# Side-chain changes at an antibody interface with a MoaD/ThiS family protein

A phenylalanine follows a pair of prolines near the C-terminus of the target, a MoaD/ThiS family protein from Actinomycetes. Its ring, together with nonpolar side chains on the nearby strands, offers a hydrophobic surface to the antibody Fv examined here. All structures are models, and all effects on binding are predicted by scoring those models rather than measured.

Target sequence: MADPHSISVRYFAAAADVSGCRSEVVAISPDNTLAELVAVLVGRYGPEMERVLSVSAFLVGDELTRDVSRASGSAVDILPPFAGG

Starting Fv: VH: QVQLVQSGAEVKKPGSSVKVSCKASGGSVSLSVASWVRQAPGQGLEWMGGILLVFDLVNYAQKFQGRVTITADESTSTAYMELSSLRSEDTAVYYCARDGLYFNLERGSYYFVMDIWGQGTTVTVSS VL: QSALTQPASVSASPGQSITISCTGTSSDVGSLDSASWYQQHPGKAPKLLIFDVSERASGVSHRFSGSKSGNTASLTISGLQAEDEADYYCASPVGDVVHVFGTGTKVTVL

Modelled complex:
């Protein structure tokens, strides 16, 4: 059951390395922006996460975006660029 | 039903250029992530390059570097491939393909697969 | 140039099984962990059969299966039928929207 004030986050590649997990639930509303989600994750994991997120794309539903001004929705995948390795 | 519809066949002279279009229709499919693949008569498939607009990324196979330009227009769901300085060995069928995003959660990885293909565009280069 | 090697041709009678190999020969295809397979009938565009080594694309018959061992991916076609006569290509994603194809295999149904 989805908590109306939580978002499920999945981490890939360098984002998983920095968070130390492949997924987690973050206690913010799906109506919050991706920028607000980013701020929470940077607060939790520190400047290494900030560096990773600054170059990452976000998958929200079927939309792959770097526009952090949009709403995060209830599930977000974090995809740092994959440059061959 | 999603379809990728490519522009029609072209006959070109050596030294000229060709620009092939690929338009997605029949669904909400974006070509902001797409590949171009060619096939000379009787030969195998050859990846030419691909585009990933979200990272402002266009990758070209080394063989085509400097002669190929790949672009996409999200507003029209259309991708383009332009090949310049044409020679007879560029005679081929040129395909566009949509690259779909796929995951392997066990490895924590994502990757792209050419899961929807256009019908192909025949380009003939002759003098 | 292709860094994935396939046999040029394979043939068998209806009802038999065939296996097509796809072997990586350089470091730029060093992971076949996300190998895919495509079927191409004469005059037609390629069609995705298998992705992620062994996952069938939507609508693909269970007669098609994929596997991997070491640097070799394999496509097996069981219960061979006349309509399986086609060219088959493996491919590997080697970067964000960067692909390498195999050399291709013509399957002939006798």
């Amino acid at each position: 059951m989805a908590d109306p004030h939580s978002i499920s986050v999945r981490y890939f590649a360098a984002a998983a390395d920095v968070s130390g997990c492949r997924s987690e639930v973050v206690a913010i509303s799906p109506d919050n922006t991706l920028a607000e989600l980013v701020a929470v994750l940077v607060g939790r994991y520190g400047p290494e996460m900030e560096r990773v997120l600054s170059v990452s794309a976000f998958l929200v539903g079927d939309e792959l975006t770097r526009d952090v001004s949009r709403a995060s929705g209830s599930a977000v995948d974090i995809l740092p660029p994959f440059a061959g390795g | 039903q999603v379809q990728l519809v490519q522009s029609g066949a072209e006959v070109k002279k050596p030294g000229s250029s060709v620009k092939v279009s690929c338009k997605a229709s029949g669904g909400s499919v974006s070509l902001s992530v797409a590949s171009w693949v060619r096939q000379a008569p009787g030969q195998g498939l050859e990846w030419m390059g691909g585009i990933l607009l979200v990272f402002d990324l266009v990758n070209y196979a080394q063989k085509f570097q400097g002669r190929v330009t790949i672009t996409a227009d999200e507003s029209t769901s259309t991708a383009y491939m332009e090949l310049s300085s044409l020679r007879s060995e560029d005679t081929a069928v040129y395909y566009c393909a949509r690259d779909g995003l796929y995951f392997n959660l066990e490895r924590g990885s994502y990757y792209f697969v050419m899961d929807i293909w256009g019908q192909g565009t025949t380009v003939t280069v002759s003098s | 140039q292709s860094a994935l090697t396939q046999p040029a041709s394979v043939s068998a009678s209806p009802g038999q099984s065939i296996t097509i190999s796809c072997t990586g020969t350089s470091s730029d295809v060093g992971s076949l962990d996300s190998a895919s397979w495509y079927q191409q009938h004469p005059g037609k565009a390629p069609k995705l059969l298998i992705f992620d080594v062994s996952e069938r694309a939507s609508g693909v018959s269970h007669r098609f299966s994929g596997s991997k061992s070491g640097n070799t991916a394999s496509l097996t076609i069981s219960g061979l039928q006349a309509e399986d006569e086609a060219d088959y290509y493996c491919a590997s994603p080697v970067g964000d929207v960067v692909h390498v194809f195999g050399t291709g295999t013509k399957v002939t149904v006798l």

The prefixes H: and L: mark the antibody's heavy and light chains, and residues without a prefix belong to the target. Numbering is sequential along each chain and follows no antibody scheme. Each mutant is made from, and compared with, the best design so far, called the baseline.

## 1. H:F55L

H:F55, in CDR-H2, rests against S56, A57, R66 and P81. Changing it to leucine is predicted to be strongly deleterious. The mutant cannot be placed reliably on the target, so there are no contacts from which to draw an explanation.

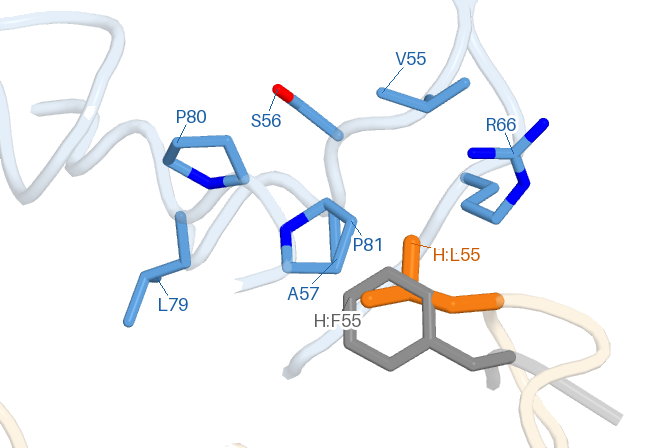
H:F55L near S56, A57, R66 and P81, with the old side chain in gray, the new one in orange and target residues in blue. Throughout, dashed lines are the polar contacts of just the one model drawn; the text counts only contacts that most of the models share.

## 2. H:F55V

Valine now replaces the same ring, which spans the surface from S56 to P81. The mutant is inferior by the score. H:V55 reaches only R66, while H:V54 loses A57 and R66 and H:L101 loses L79. A short side chain probably leaves this broad patch underfilled and unsettles its neighbors.

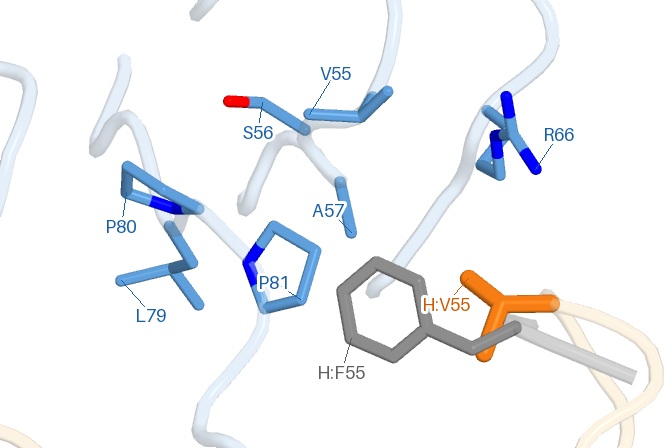
H:F55V beside S56, A57, R66 and P81.

## 3. H:Y110M

In CDR-H3, H:Y110 lies on L79 and hydrogen-bonds to the backbone of P80 and F82. The calculation disfavors methionine here. H:M110 touches L79 and F82 but has no hydroxyl to make the hydrogen bonds. Elsewhere, H:F103 gains L79 and H:L105 gains R10, whereas H:L101 leaves L59 and H:G108 loses its backbone bond to A13. The added packing apparently cannot compensate for the lost polar anchoring.

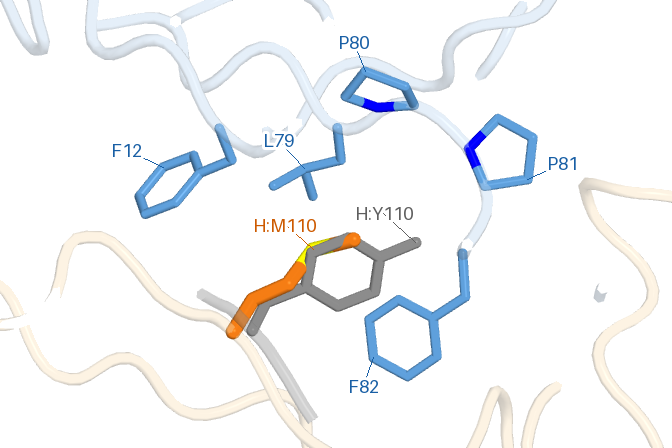
H:Y110M with L79, P80, P81 and F82.

## 4. H:V29L

H:V29, in CDR-H1, makes no persistent contact with the target. Enlarging it to leucine is predicted to be neutral, and the baseline stands. The leucine also finds no steady partner, as expected for a position outside the interface.

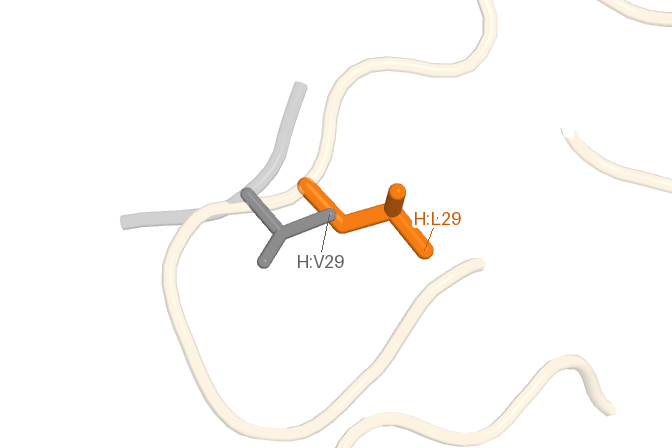
H:V29L, with no target residue close enough to be drawn.

## 5. H:F103L

The ring of H:F103, in CDR-H3, contacts the strand residues F12 and L59. With leucine in its place, the mutant is far superior by the score and becomes the baseline. H:L103 touches only F12, but H:L101 now reaches L64 and H:L105 reaches R10. The smaller side chain may let the loop settle against the strands, so that a contact given up at one position improves the fit at others.

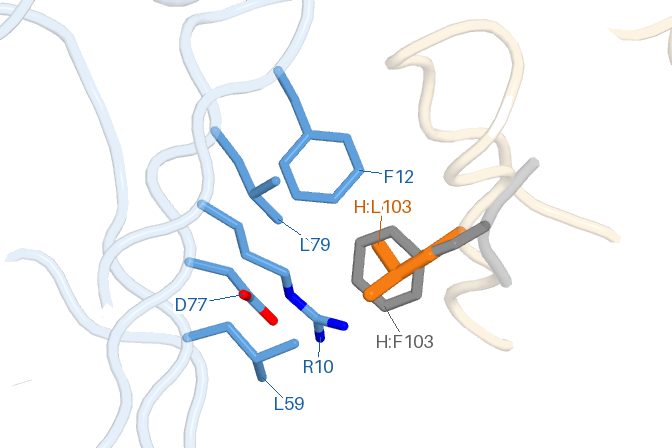
H:F103L among R10, F12, L59 and L79.

## 6. H:R107E

H:R107, in CDR-H3, hydrogen-bonds to R22 through its backbone. Reversing its charge with glutamate leaves the score essentially unchanged, and arginine is retained. The same bond persists in the mutant, which suggests that the main chain matters more here than the side chain.

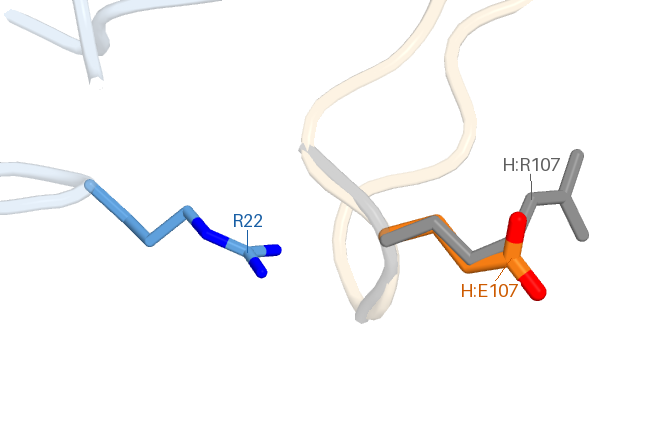
H:R107E next to R22.

## 7. H:V54N

H:V54, in CDR-H2, nestles among A57, L64, T65 and R66. Asparagine is strongly disfavored by the calculation. It merely grazes L64, H:F55 shifts from S56 and P81 toward L64 and T65, and H:L101 loses L79. A polar amide seems a poor substitute for valine's methyl groups in holding the loop in register.

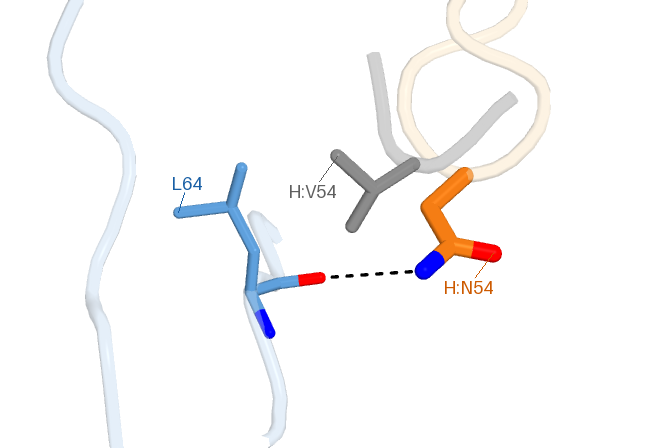
H:V54N near L64, with the previous binder superimposed on the new pose.

## 8. H:V54H

Histidine takes the place of the valine that contacts A57, L64, T65 and R66. The predicted effect is strongly deleterious. H:H54 leans on L64 and hydrogen-bonds to its backbone but gives up the other partners; H:F55 also loses S56, and L:D96 no longer packs against F82. The new hydrogen bond probably does not repay the loss of a close nonpolar fit.

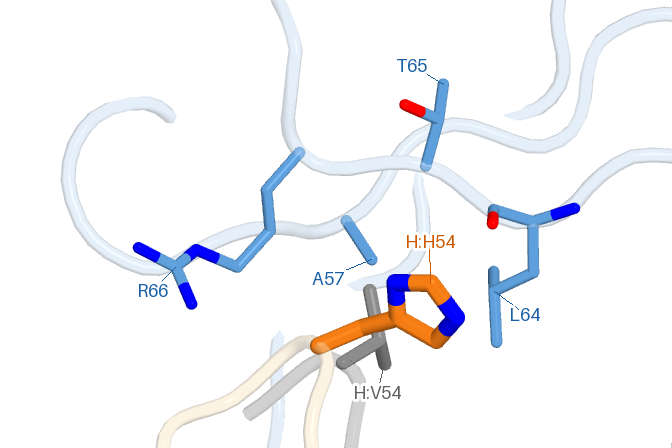
H:V54H with A57, L64, T65 and R66.

## 9. H:L101Y

H:L101, in CDR-H3, meets a cluster of target leucines, L59, L64 and L79. The tyrosine mutant is far inferior by the score. Its ring keeps L59 and L64 and its hydroxyl bonds to the backbone of D62, but L79 is lost. A long, flat side chain likely fits this cluster less well than a branched aliphatic one.

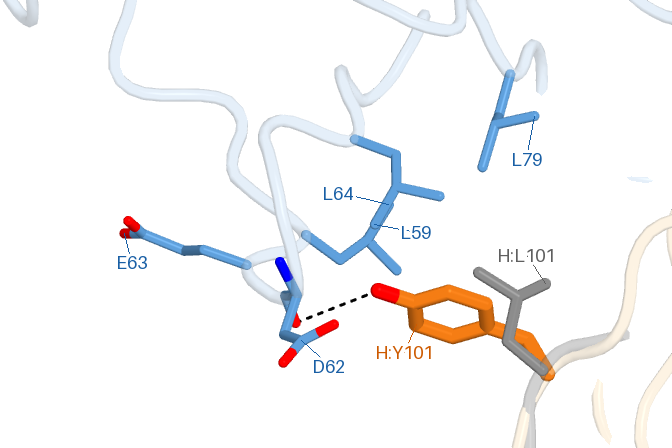
H:L101Y among L59, D62, L64 and L79.

## 10. H:V54Y

This change puts tyrosine where valine sits against A57, L64, T65 and R66. The calculation disfavors it heavily. H:Y54 packs only against L64, although its backbone hydrogen-bonds to R66. Like histidine, it appears too large for the space that valine fills.

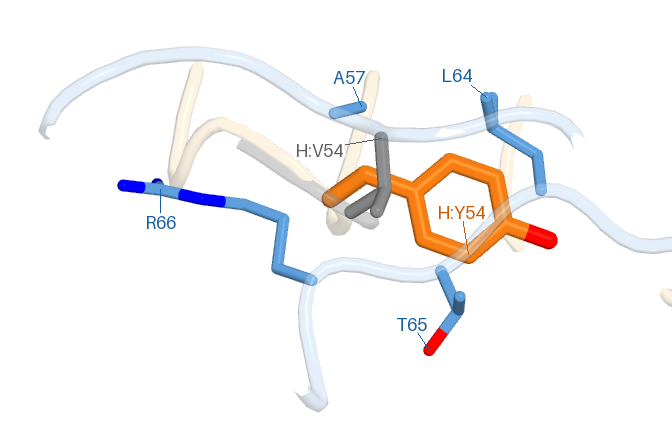
H:V54Y beside A57, L64, T65 and R66.

## 11. H:G108V

H:G108, in CDR-H3, forms a main-chain hydrogen bond with the backbone of A13. Valine is predicted to be neutral and is not carried forward. It preserves the bond and adds contacts with F12 and R22. The cost of fitting a β-branched residue into the loop may cancel that gain.

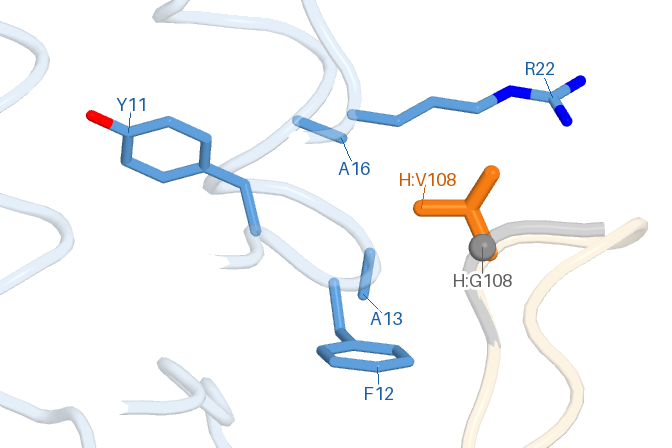
H:G108V with F12, A13 and R22.

## 12. H:F55L

Leucine again replaces the ring that touches S56, A57, R66 and P81, this time in the baseline carrying H:L103. The change is predicted to be deleterious. H:L55 keeps A57 and R66 and makes a backbone hydrogen bond to R66, but misses S56 and P81. H:V54 loses A57 and R66, and H:L101 loses L64. Hydrophobicity without the ring's breadth seems insufficient.

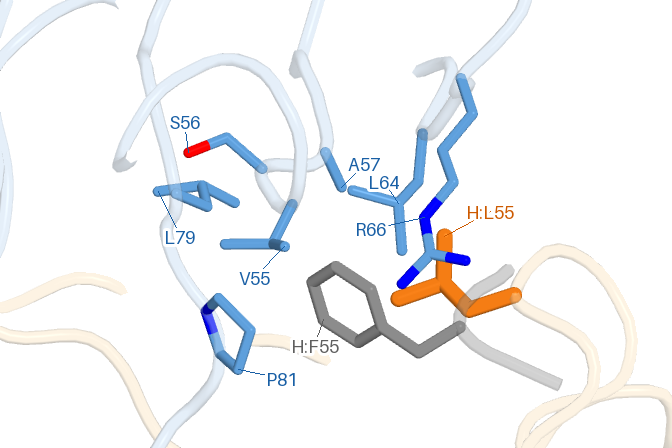
H:F55L near S56, A57, L64, R66 and P81.

## 13. H:G108A

Alanine adds a methyl group to the glycine whose backbone pairs with A13. The calculation favors this mutant, which becomes the baseline. The A13 bond remains, no new contact appears, and H:L101 loses L64, so the contacts do not explain the gain. One possibility is that alanine restrains the loop without the crowding that valine might cause.

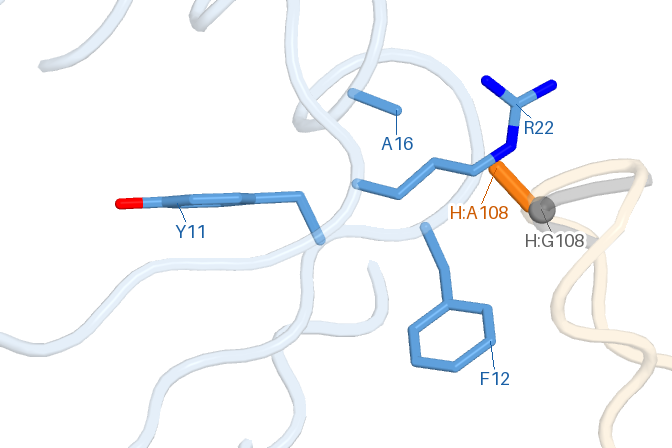
H:G108A beside Y11, F12, A16 and R22.

## 14. H:F55I

Isoleucine is substituted for the phenylalanine lying across S56, A57, R66 and P81. By the score, the result is far inferior. H:I55 holds only A57 and R66, and H:V54 loses A57. None of the aliphatic replacements is seen to reach S56 or P81, which points to a need for the ring's span.

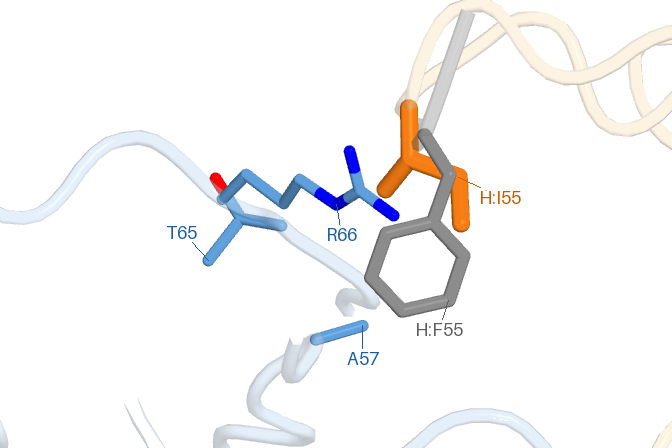
H:F55I near A57, T65 and R66, with the previous binder superimposed on the new pose.

## 15. H:L105I

H:L105, in CDR-H3, lies against R10 and F12, and its backbone hydrogen-bonds to R22. The calculation is indifferent to isoleucine, so leucine stays. The isomer keeps R10 and F12 but drops the hydrogen bond, suggesting that packing is this position's main contribution.

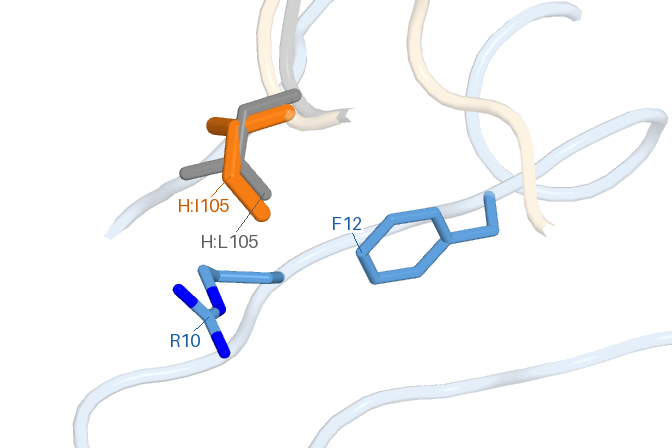
H:L105I with R10 and F12.

## 16. L:D96L

L:D96, in CDR-L3, touches F82 and hydrogen-bonds to its backbone through both main chain and side chain. Leucine is predicted to be beneficial and joins the baseline. The hydrogen bonds to F82 disappear, but L:L96 covers P81 as well as F82. L:V94 gains a backbone pairing with G85, and H:A108 now contacts R22. A nonpolar side chain plausibly suits the proline and phenylalanine rings better than a carboxylate, which is costly to remove from water.

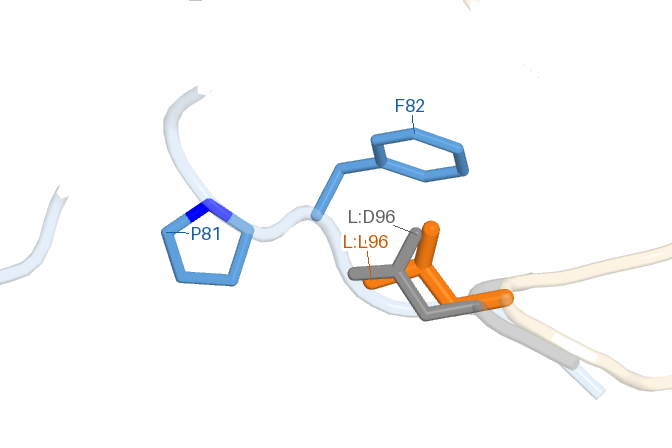
L:D96L next to P81 and F82.

## 17. H:V54D

Aspartate introduces a negative charge where valine meets A57, L64, T65 and R66. This mutant is strongly disfavored by the calculation. H:D54 retains only L64 and forms no salt bridge with R66. As with asparagine, a compact side chain seems inadequate here if it is polar.

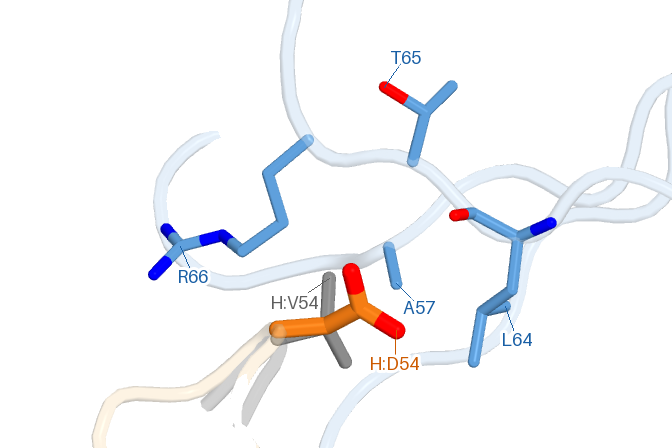
H:V54D among A57, L64, T65 and R66.

## The resulting design

The best design carries H:F103L/H:G108A/L:D96L. It is far superior to the starting Fv by the score, and its interface is modeled with confidence.

Final Fv: VH: QVQLVQSGAEVKKPGSSVKVSCKASGGSVSLSVASWVRQAPGQGLEWMGGILLVFDLVNYAQKFQGRVTITADESTSTAYMELSSLRSEDTAVYYCARDGLYLNLERASYYFVMDIWGQGTTVTVSS VL: QSALTQPASVSASPGQSITISCTGTSSDVGSLDSASWYQQHPGKAPKLLIFDVSERASGVSHRFSGSKSGNTASLTISGLQAEDEADYYCASPVGLVVHVFGTGTKVTVL

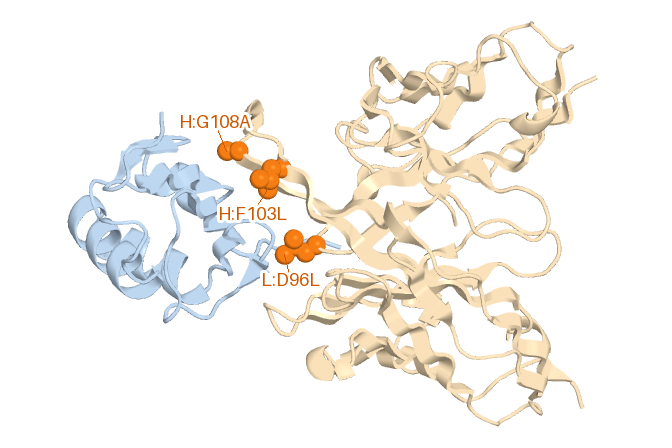
The final complex, with the target in pale blue, the binder in pale orange and the side chains that differ from the start as orange spheres.

## What the target asks of a binder

The predictions favor a largely nonpolar interface with closely matched side-chain sizes. In CDR-H2, they favor the small, hydrophobic H:V54 against A57 and L64 to R66, and the aromatic H:F55 stretching from S56 to P81. Polar or bulky replacements for the valine are disfavored, as are aliphatic replacements for the phenylalanine.

In CDR-H3, leucine is preferred to the aromatic alternative both at H:101, facing L59 and L79, and at H:103, facing F12. H:105 accepts leucine or isoleucine. Alanine does best of the residues compared at H:108, where the backbone pairs with A13, and tyrosine is preferred to methionine at H:110, probably because it both packs and bonds to the target's backbone. At L:96, leucine is favored over aspartate against P81 and F82. The changes at H:29 and H:107 have little predicted effect.

Across the site, the predictions argue against trading a close hydrophobic fit for an extra hydrogen bond, and against placing a ring where a compact aliphatic side chain already fills the space.